Side-chain swaps in a nanobody against a DUF5678 protein

The target is a DUF5678 domain-containing protein from a Clostridia bacterium.

Target sequence: MAWVTTEFEGGGKVMAVELTAVQKARKVQFANRRWFDDHLDELIAKYPGQVIAVHGDNVVAISSSNALRPEVQYREVVEQVQGKYDLDEVMITMVNREPVWNVWFPKKAE

Starting nanobody, numbered sequentially along the chain: EVQLVESGGGLVQAGGSLRLSCAASGSLFNIVIMGWYRQAPGKQRVVVASILSDGSTSYSNSVKGRFTISRDNAKNTVYLQMNSLKPEDTAVYYCWLLKMYAGIYWGQGTQVTVSS

Predicted complex (target, then binder):
């Protein structure tokens, strides 16, 4: 975790704000993950293999089709939530019971 | 387990250019998006540019035509070329990436200050 700075230049307020923002985002994401896990069976039934965004005990964005490549689905969902939610406070995930594929850092294999 | 290190920020006059770099290390599997967001004083963070694993890019309207995101896969590095800078571009710029199933990671940010 690299968000906590050790350098103080008379502006301790900046460090306190960053730490508070990190703590808030972590609490929100914990709640998002818990809600997702608690509702996974329902979510798989509704959105099998789609990418969704979770915030505030709700699905707030959904990719258009599970037939699209995962990268495209993730971009669709990011675009739906950007500007409406802080990206750090939205859980964006594909709806599967287990991740069964790998997407490596792109283009390494050429 | 992913580390992102930004560099290239600084002070520049309006109309100038800067190039930000973001080096990624650690567990680099299942990355679907990398990008940049920024936070100006007193404002919320907003995504300014992103690049997908297939190389396609997306930009906010406020930076289209002035900023270019690119990447060098051999170096696990993503760049943001910022041209025609305006005072409104003054912000802390953060590199971020999104791993499938594991969520978002971001760096500590680099300050960009554009003086008029």
């Amino acid at each position: 975790m690299a968000w906590v700075t050790t350098e103080f230049e008379g502006g301790g307020k900046v460090m306190a704000v960053e730490l508070t923002a990190v703590q808030k985002a972590r609490k929100v994401q914990f709640a998002n993950r818990r809600w997702f896990d608690d509702h996974l069976d329902e979510l798989i039934a509704k959105y099998p293999g789609q990418v969704i965004a979770v915030h505030g005990d709700n699905v707030v964005a959904i990719s258009s089709s599970n037939a699209l490549r995962p990268e495209v689905q993730y971009r669709e969902v990011v675009e739906q939530v950007q500007g409406k939610y802080d990206l750090d406070e939205v859980m964006i995930t594909m709806v599967n019971r287990e991740p069964v594929w790998n997407v490596w850092f792109p283009k390494k294999a050429e | 387990e992913v580390q992102l290190v930004e560099s290239g920020g600084g002070l520049v006059q309006a109309g100038g250019s800067l190039r930000l770099s973001c080096a990624a290390s650690g567990s680099l599997f299942n990355i679907v998006i990398m990008g940049w967001y920024r936070q100006a004083p007193g404002k919320q963070r907003v995504v300014v540019a992103s690049i997908l694993s297939d190389g396609s890019t997306s930009y906010s309207n406020s930076v289209k035509g002035r900023f270019t995101i690119s990447r060098d896969n051999a170096k696990n590095t993503v760049y943001l070329q910022m041209n025609s800078l305006k005072p409104e571009d003054t912000a802390v710029y953060y590199c971020w990436l999104l791993k499938m199933y594991a969520g978002i990671y971001w760096g500590q940010g680099t300050q960009v200050t554009v003086s008029s």

Every structure and binding outcome described here is a computational prediction, not a measurement.

The thing to know about L28V/L52K is that it greatly weakens the predicted interaction with the target. In the starting design, our first parent sequence, binder L28 in CDR1 rests on target F105, and binder L52 in CDR2 lies against target E71 and R75. The variant has no reliable pose. A lysine beside R75 may be repelled, though the shortened residue 28 could also contribute.

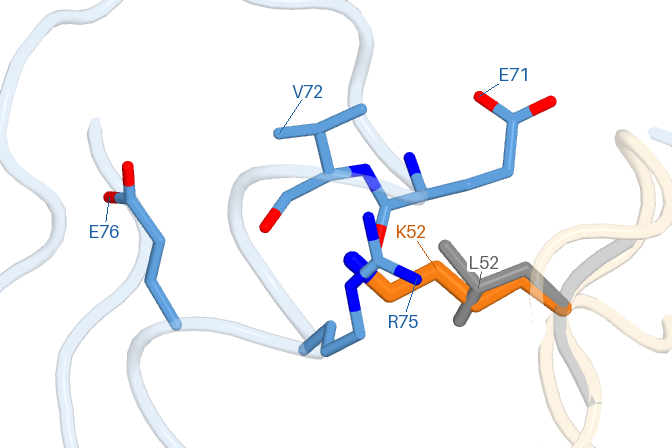
L52K laid onto the earlier pose near target E71, V72, R75 and E76, with the old side chain gray, the new one orange and target residues blue. Here and below, any dashes link polar atoms that lie close in one sampled model; the text counts only contacts that most of the models share.

The binder carrying S58N/Y101F is predicted to underperform the parent sequence by a wide margin. Binder S58 in CDR2 hydrogen-bonds to target E79, while Y101 in CDR3 covers target M94 and P99 and hydrogen-bonds to N96. Asparagine changes the reach of one polar group and phenylalanine removes another. Either might explain why the model cannot place this variant with confidence.

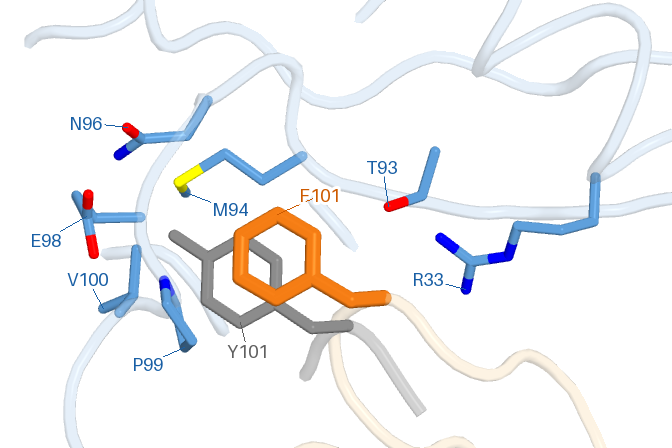
Y101F with target R33, M94, N96, E98 and P99.

Probably, L52V/L98Q leaves the binder holding the target less tightly, and its modelled pose is uncertain. Valine shortens the binder side chain that meets target E71 and R75. Glutamine puts a polar amide in CDR3 where binder L98 meets the ring of target Y74. Both plausibly cost nonpolar contact.

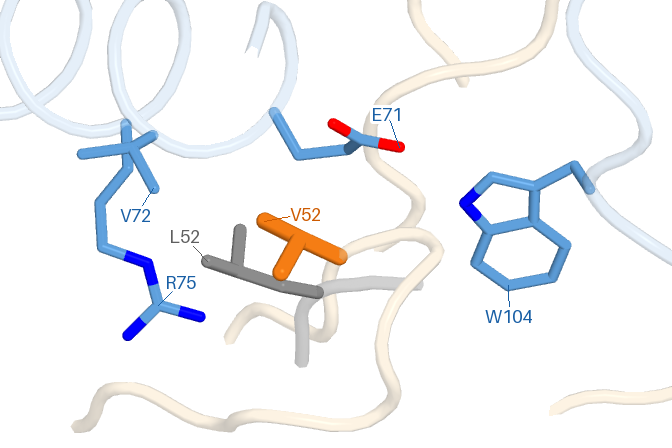
L52V with target E71, V72, R75 and W104.

With L52D/G55F in place, predicted binding is much weaker than for the parent sequence, and no dependable pose emerges. Aspartate brings a negative charge to the binder position beside target E71. Binder G55 has no stable target contact, but a bulky ring there could strain the CDR2 turn.

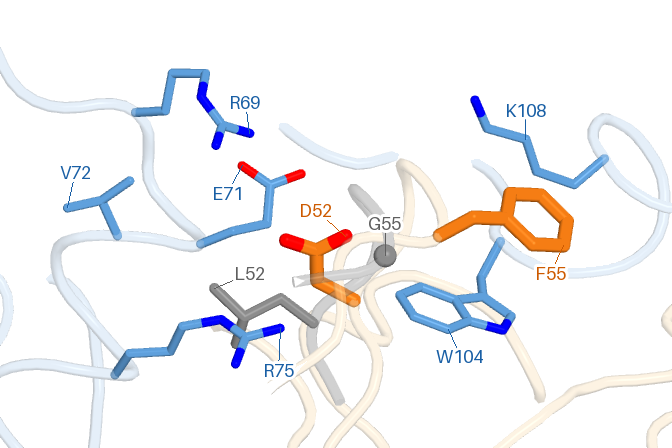
L52D and G55F with target R69, E71, V72 and R75.

The pair I31M/S53W sharply weakens the predicted interaction. In the parent sequence, binder I31 in CDR1 touches target F105, and S53 in CDR2 hydrogen-bonds to target E71. Tryptophan removes that small hydroxyl and demands far more room. This is a plausible cause of the unreliable pose, although methionine's part cannot be separated.

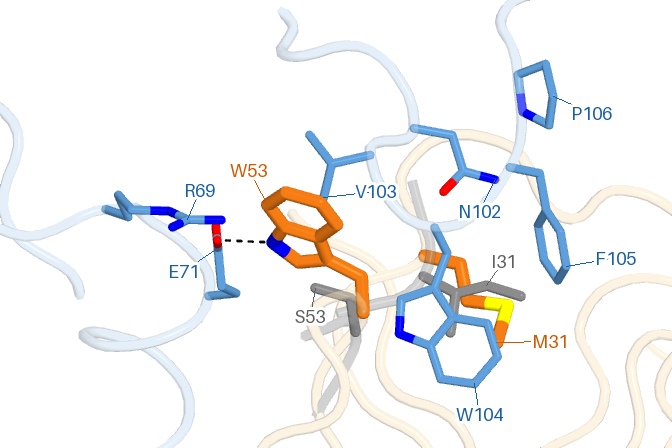
S53W and I31M with target R69, E71, W104 and F105.

The variant carrying D54Q outperforms the parent sequence in predicted binding. Binder D54 in CDR2 forms a salt bridge with target R69, whereas glutamine only grazes R69 and E71. The pose shifts: binder S56 gains a backbone hydrogen bond to target R75, while binder L28, M34 and N73 leave target F105. Removing a negative charge near E71 may be worth more than the salt bridge. This variant becomes the parent sequence.

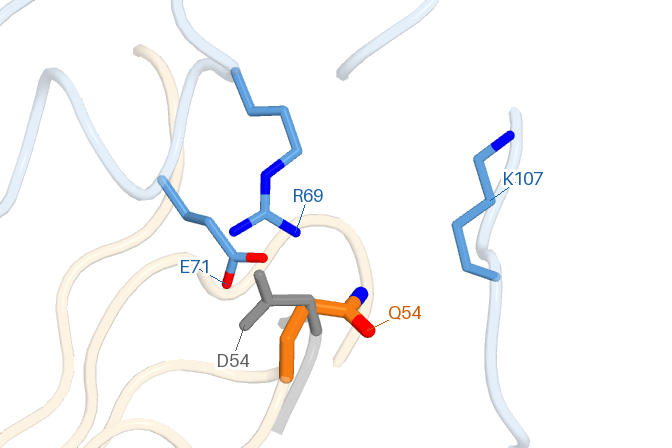
D54Q with target R69, E71 and K107.

L28I/Q54H probably loosens the binder's grip on the target. Binder residue 28 loses its faint touch on target A109. Histidine at 54 lies against target E71 and hydrogen-bonds to it, but binder F29 comes away from target V103. The new hydrogen bond does not secure a gain, and the parent sequence stays.

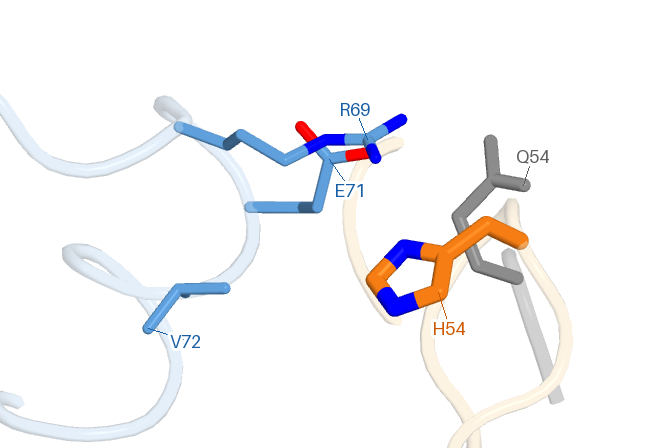
Q54H with target R69, E71 and V72.

With N30Q/I104F, modelled binding is weaker than for the parent sequence. Binder residue 30 in CDR1 trades glancing contacts with target V103 and F105 for others with P99 and N102. In CDR3, binder F104 keeps isoleucine's contact with target L87 and adds D88. However, the pose moves, pulling binder I33 and L98 off target Y74 and binder F29 off V103. Those losses may outweigh the added contact.

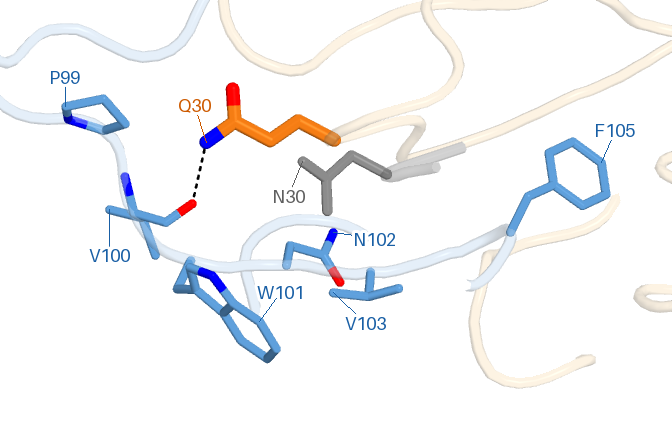
N30Q with target P99, N102, V103 and F105.

The single swap G103L leaves the predicted interaction about where it was. Binder G103 in CDR3 has no lasting target contact, while leucine reaches target Q29 and M91. The pose adjusts and binder R45 settles against target D86, but binder L98 loses target Y74 and binder F29 loses V103. Gains and losses seem to cancel, and the swap is not kept.

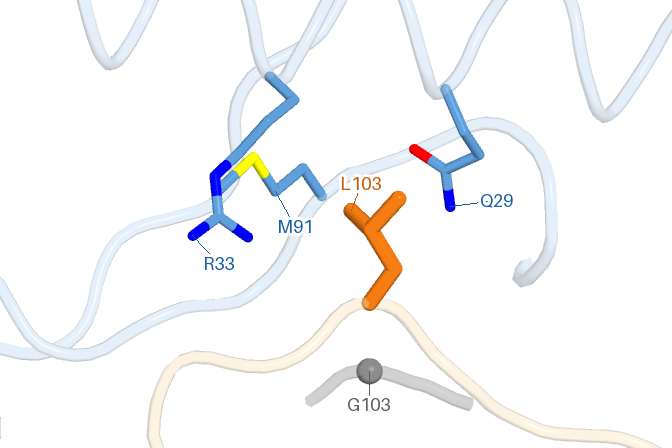
G103L with target Q29, R33 and M91.

The binder carrying F29S falls far short of the parent sequence in predicted binding. Binder F29 in CDR1 rests on target V103, and with serine there the pose becomes uncertain. In this parent sequence the ring may provide useful nonpolar contact or support the loop's shape.

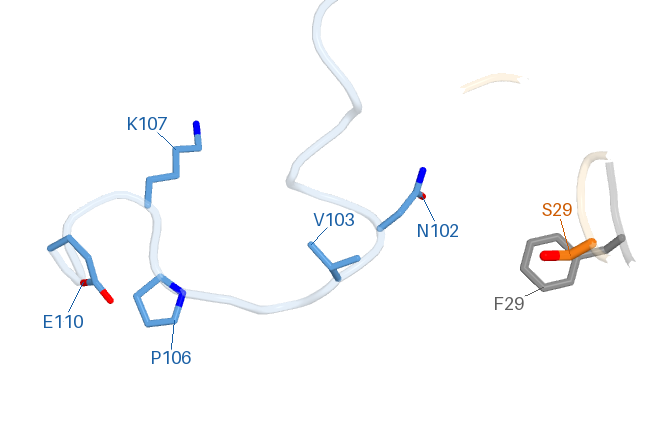
F29S with target N102, V103, P106 and K107.

Probably, G26E/Y101H leaves the binder attached much less tightly, and the model finds no convincing pose. Binder G26 in CDR1 makes no regular target contact, though glutamate could restrict its backbone. Histidine is shorter and more polar than binder Y101, so it may struggle to cover target M94 and P99 while reaching N96.

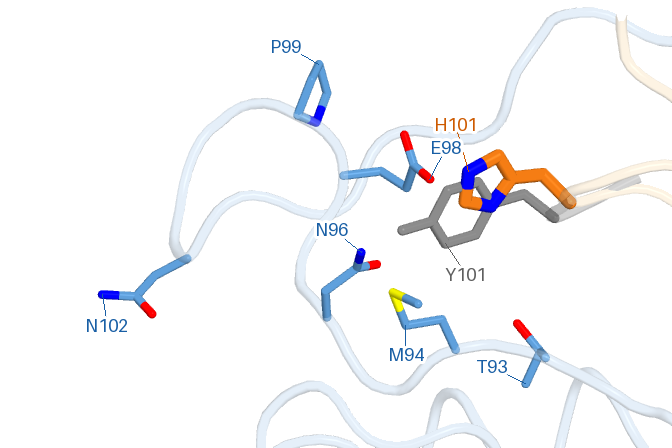
Y101H with target M94, N96, E98 and P99.

With L98I/G103L in place, predicted binding is much stronger than for the parent sequence. Binder I98 contacts target Y74 and I92, as leucine does, and L103 reaches target Q29 and M91. In the shifted pose, binder W106 gains target A25 while binder I33 leaves Y74.

Compare G103L alone, which makes little predicted difference and loses the contact between binder residue 98 and target Y74. Isoleucine, branched closer to the backbone, may preserve that contact while L103 settles in. L98I is not tested alone, so we cannot tell whether it needs its partner. Both swaps enter the parent sequence.

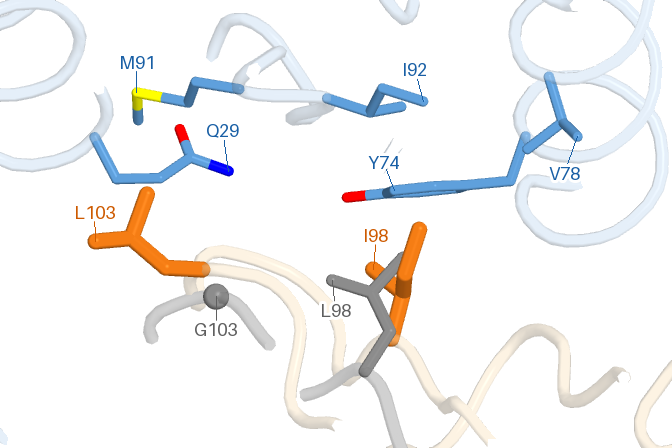
L98I and G103L with target Q29, Y74, V78, M91 and I92.

Q54R/M100Y greatly weakens the predicted interaction and leaves the pose in doubt. Binder Q54 only brushes target R69 and E71, and arginine would bring a like charge close to R69. Binder M100 in CDR3 fits against target P70 and Y74, where a rigid tyrosine ring may adapt less well than flexible methionine.

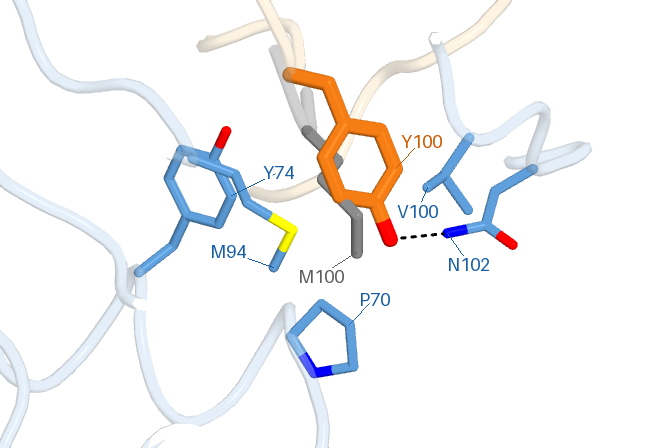
M100Y with target P70, Y74, M94 and V100.

The variant carrying F29D/Q54Y is predicted to bind better than the parent sequence. Binder Y54 lies against target R69 and E71, which glutamine only skims, and an uncharged ring plausibly suits their long side chains. Binder I104 loses a contact with target D88.

By now binder F29 merely grazes target K107, and D29 has no steady contact. That reduced role may explain why the ring can go here, unlike in F29S. Neither swap is isolated, and both pass into the parent sequence.

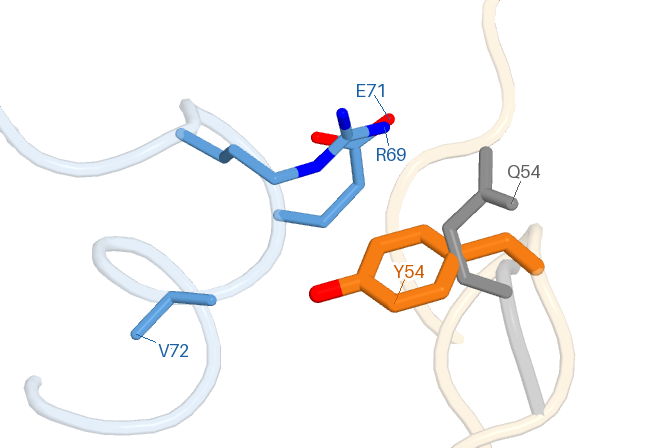
Q54Y with target R69, E71 and V72.

K99R/L103I probably makes binding far looser. In CDR3, binder K99 lightly touches target Y74, and arginine makes no stable contact. Binder L103 spans target Q29, F30, R33 and M91, but isoleucine keeps only Q29. As the pose moves, binder I98 loses target I92 and binder Y101 loses E98 and P99. New contacts from binder V47 to target L87 and from Y101 to N96 evidently do not compensate.

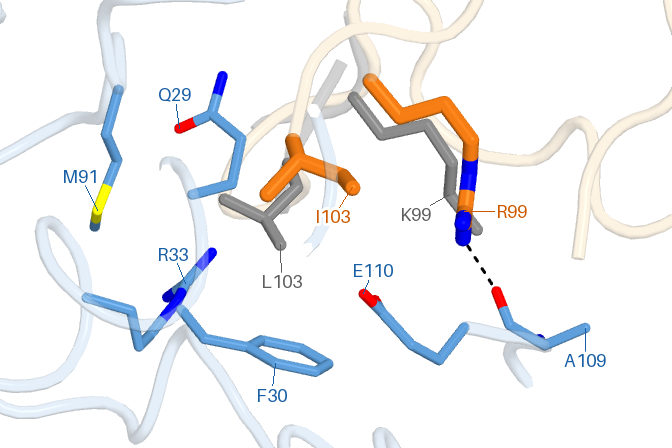
L103I and K99R with target Q29, F30, R33 and M91.

With S53F/I104R, predicted binding is much weaker than for the parent sequence, with no trustworthy pose. Phenylalanine cannot make binder S53's hydrogen bond to target E71. Arginine puts a charge where binder I104 meets nonpolar target L87. Either could be responsible.

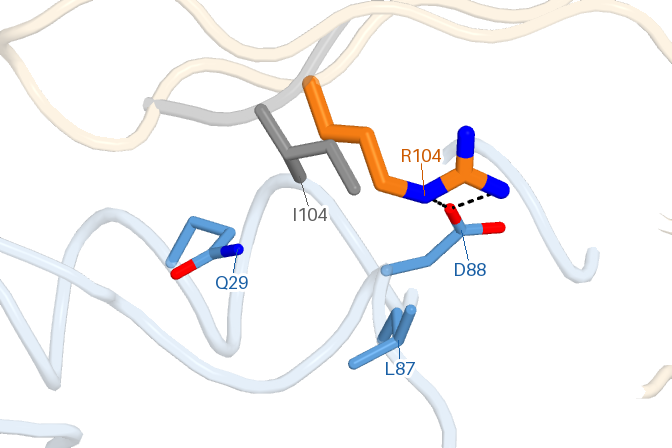
I104R with target Q29, L87 and D88.

L103T weakens the predicted interaction. Binder L103 touches target Q29, F30, R33 and M91, and the shorter, more polar threonine holds none of them steadily. Because this swap comes alone, it shows that leucine matters in this parent sequence, probably through its reach and nonpolar surface.

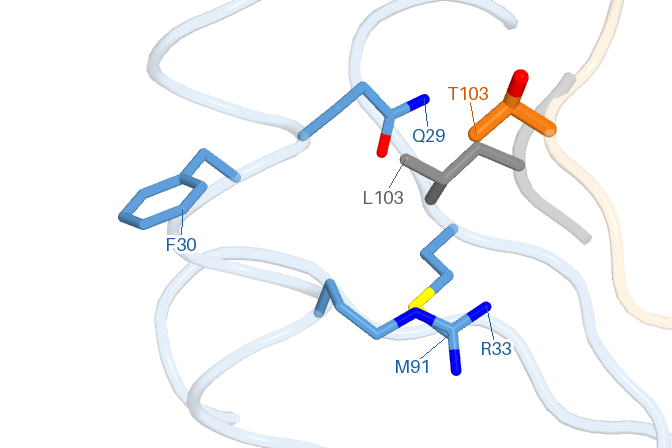
L103T with target Q29, F30, R33 and M91.

The binder carrying S56T/I104L badly underperforms the parent sequence in predicted binding. Binder S56 in CDR2 hydrogen-bonds to target R75, which threonine scarcely reaches. Binder L104 keeps target L87 and adds D88, and binder Y101 gains a hydrogen bond to target N96. The lost bond to R75 is a candidate cause, but the contacts hardly explain so large a drop.

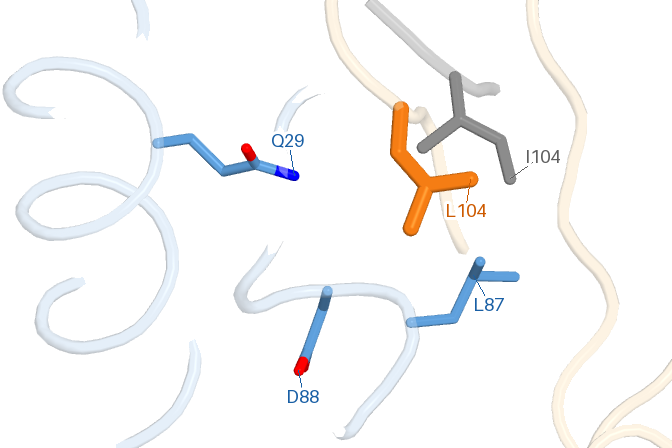
I104L with target Q29, L87 and D88.

The best design overall carries F29D/D54Y/L98I/G103L. It is predicted to bind far better than the starting nanobody, and its modelled interface is confident.

Final sequence: EVQLVESGGGLVQAGGSLRLSCAASGSLDNIVIMGWYRQAPGKQRVVVASILSYGSTSYSNSVKGRFTISRDNAKNTVYLQMNSLKPEDTAVYYCWLIKMYALIYWGQGTQVTVSS

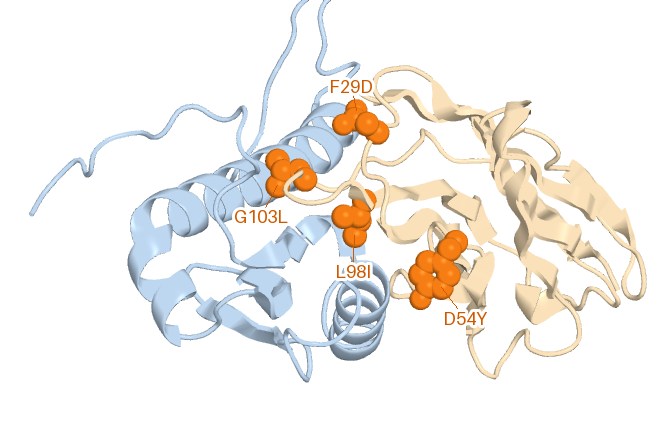
The final complex, with the target pale blue, the binder pale orange and side chains that differ from the start as orange spheres.

The predictions favor a binder that grips the target helix around E71, Y74 and R75 from CDR2 and CDR3. In CDR2, they favor leucine at 52 against target E71, V72 and R75, and small serines at 53, 56 and 58 for hydrogen bonds to target E71, R75 and E79. Binder position 54, beside target R69 and E71, does well with uncharged glutamine or tyrosine, although the histidine-containing variant fares worse.

In CDR3, the favored side chains are mostly nonpolar and specific in shape: isoleucine at 98 on target Y74 and I92, methionine at 100 on P70 and Y74, tyrosine at 101 across M94, N96, E98 and P99, leucine at 103 on Q29, F30, R33 and M91, and isoleucine at 104 on L87. The binder framework contributes too, with R45 forming a salt bridge to target D88 and V47 a backbone hydrogen bond to Q82, though neither is varied.

The predictions argue against charge at binder position 52, bulky rings at 53, replacing Y101, and shortening L103. Most of these warnings come from paired swaps, so they remain inferences. Even leucine and isoleucine should not be assumed interchangeable here, and an added contact is best judged by what the rest of the modelled interface gives up for it.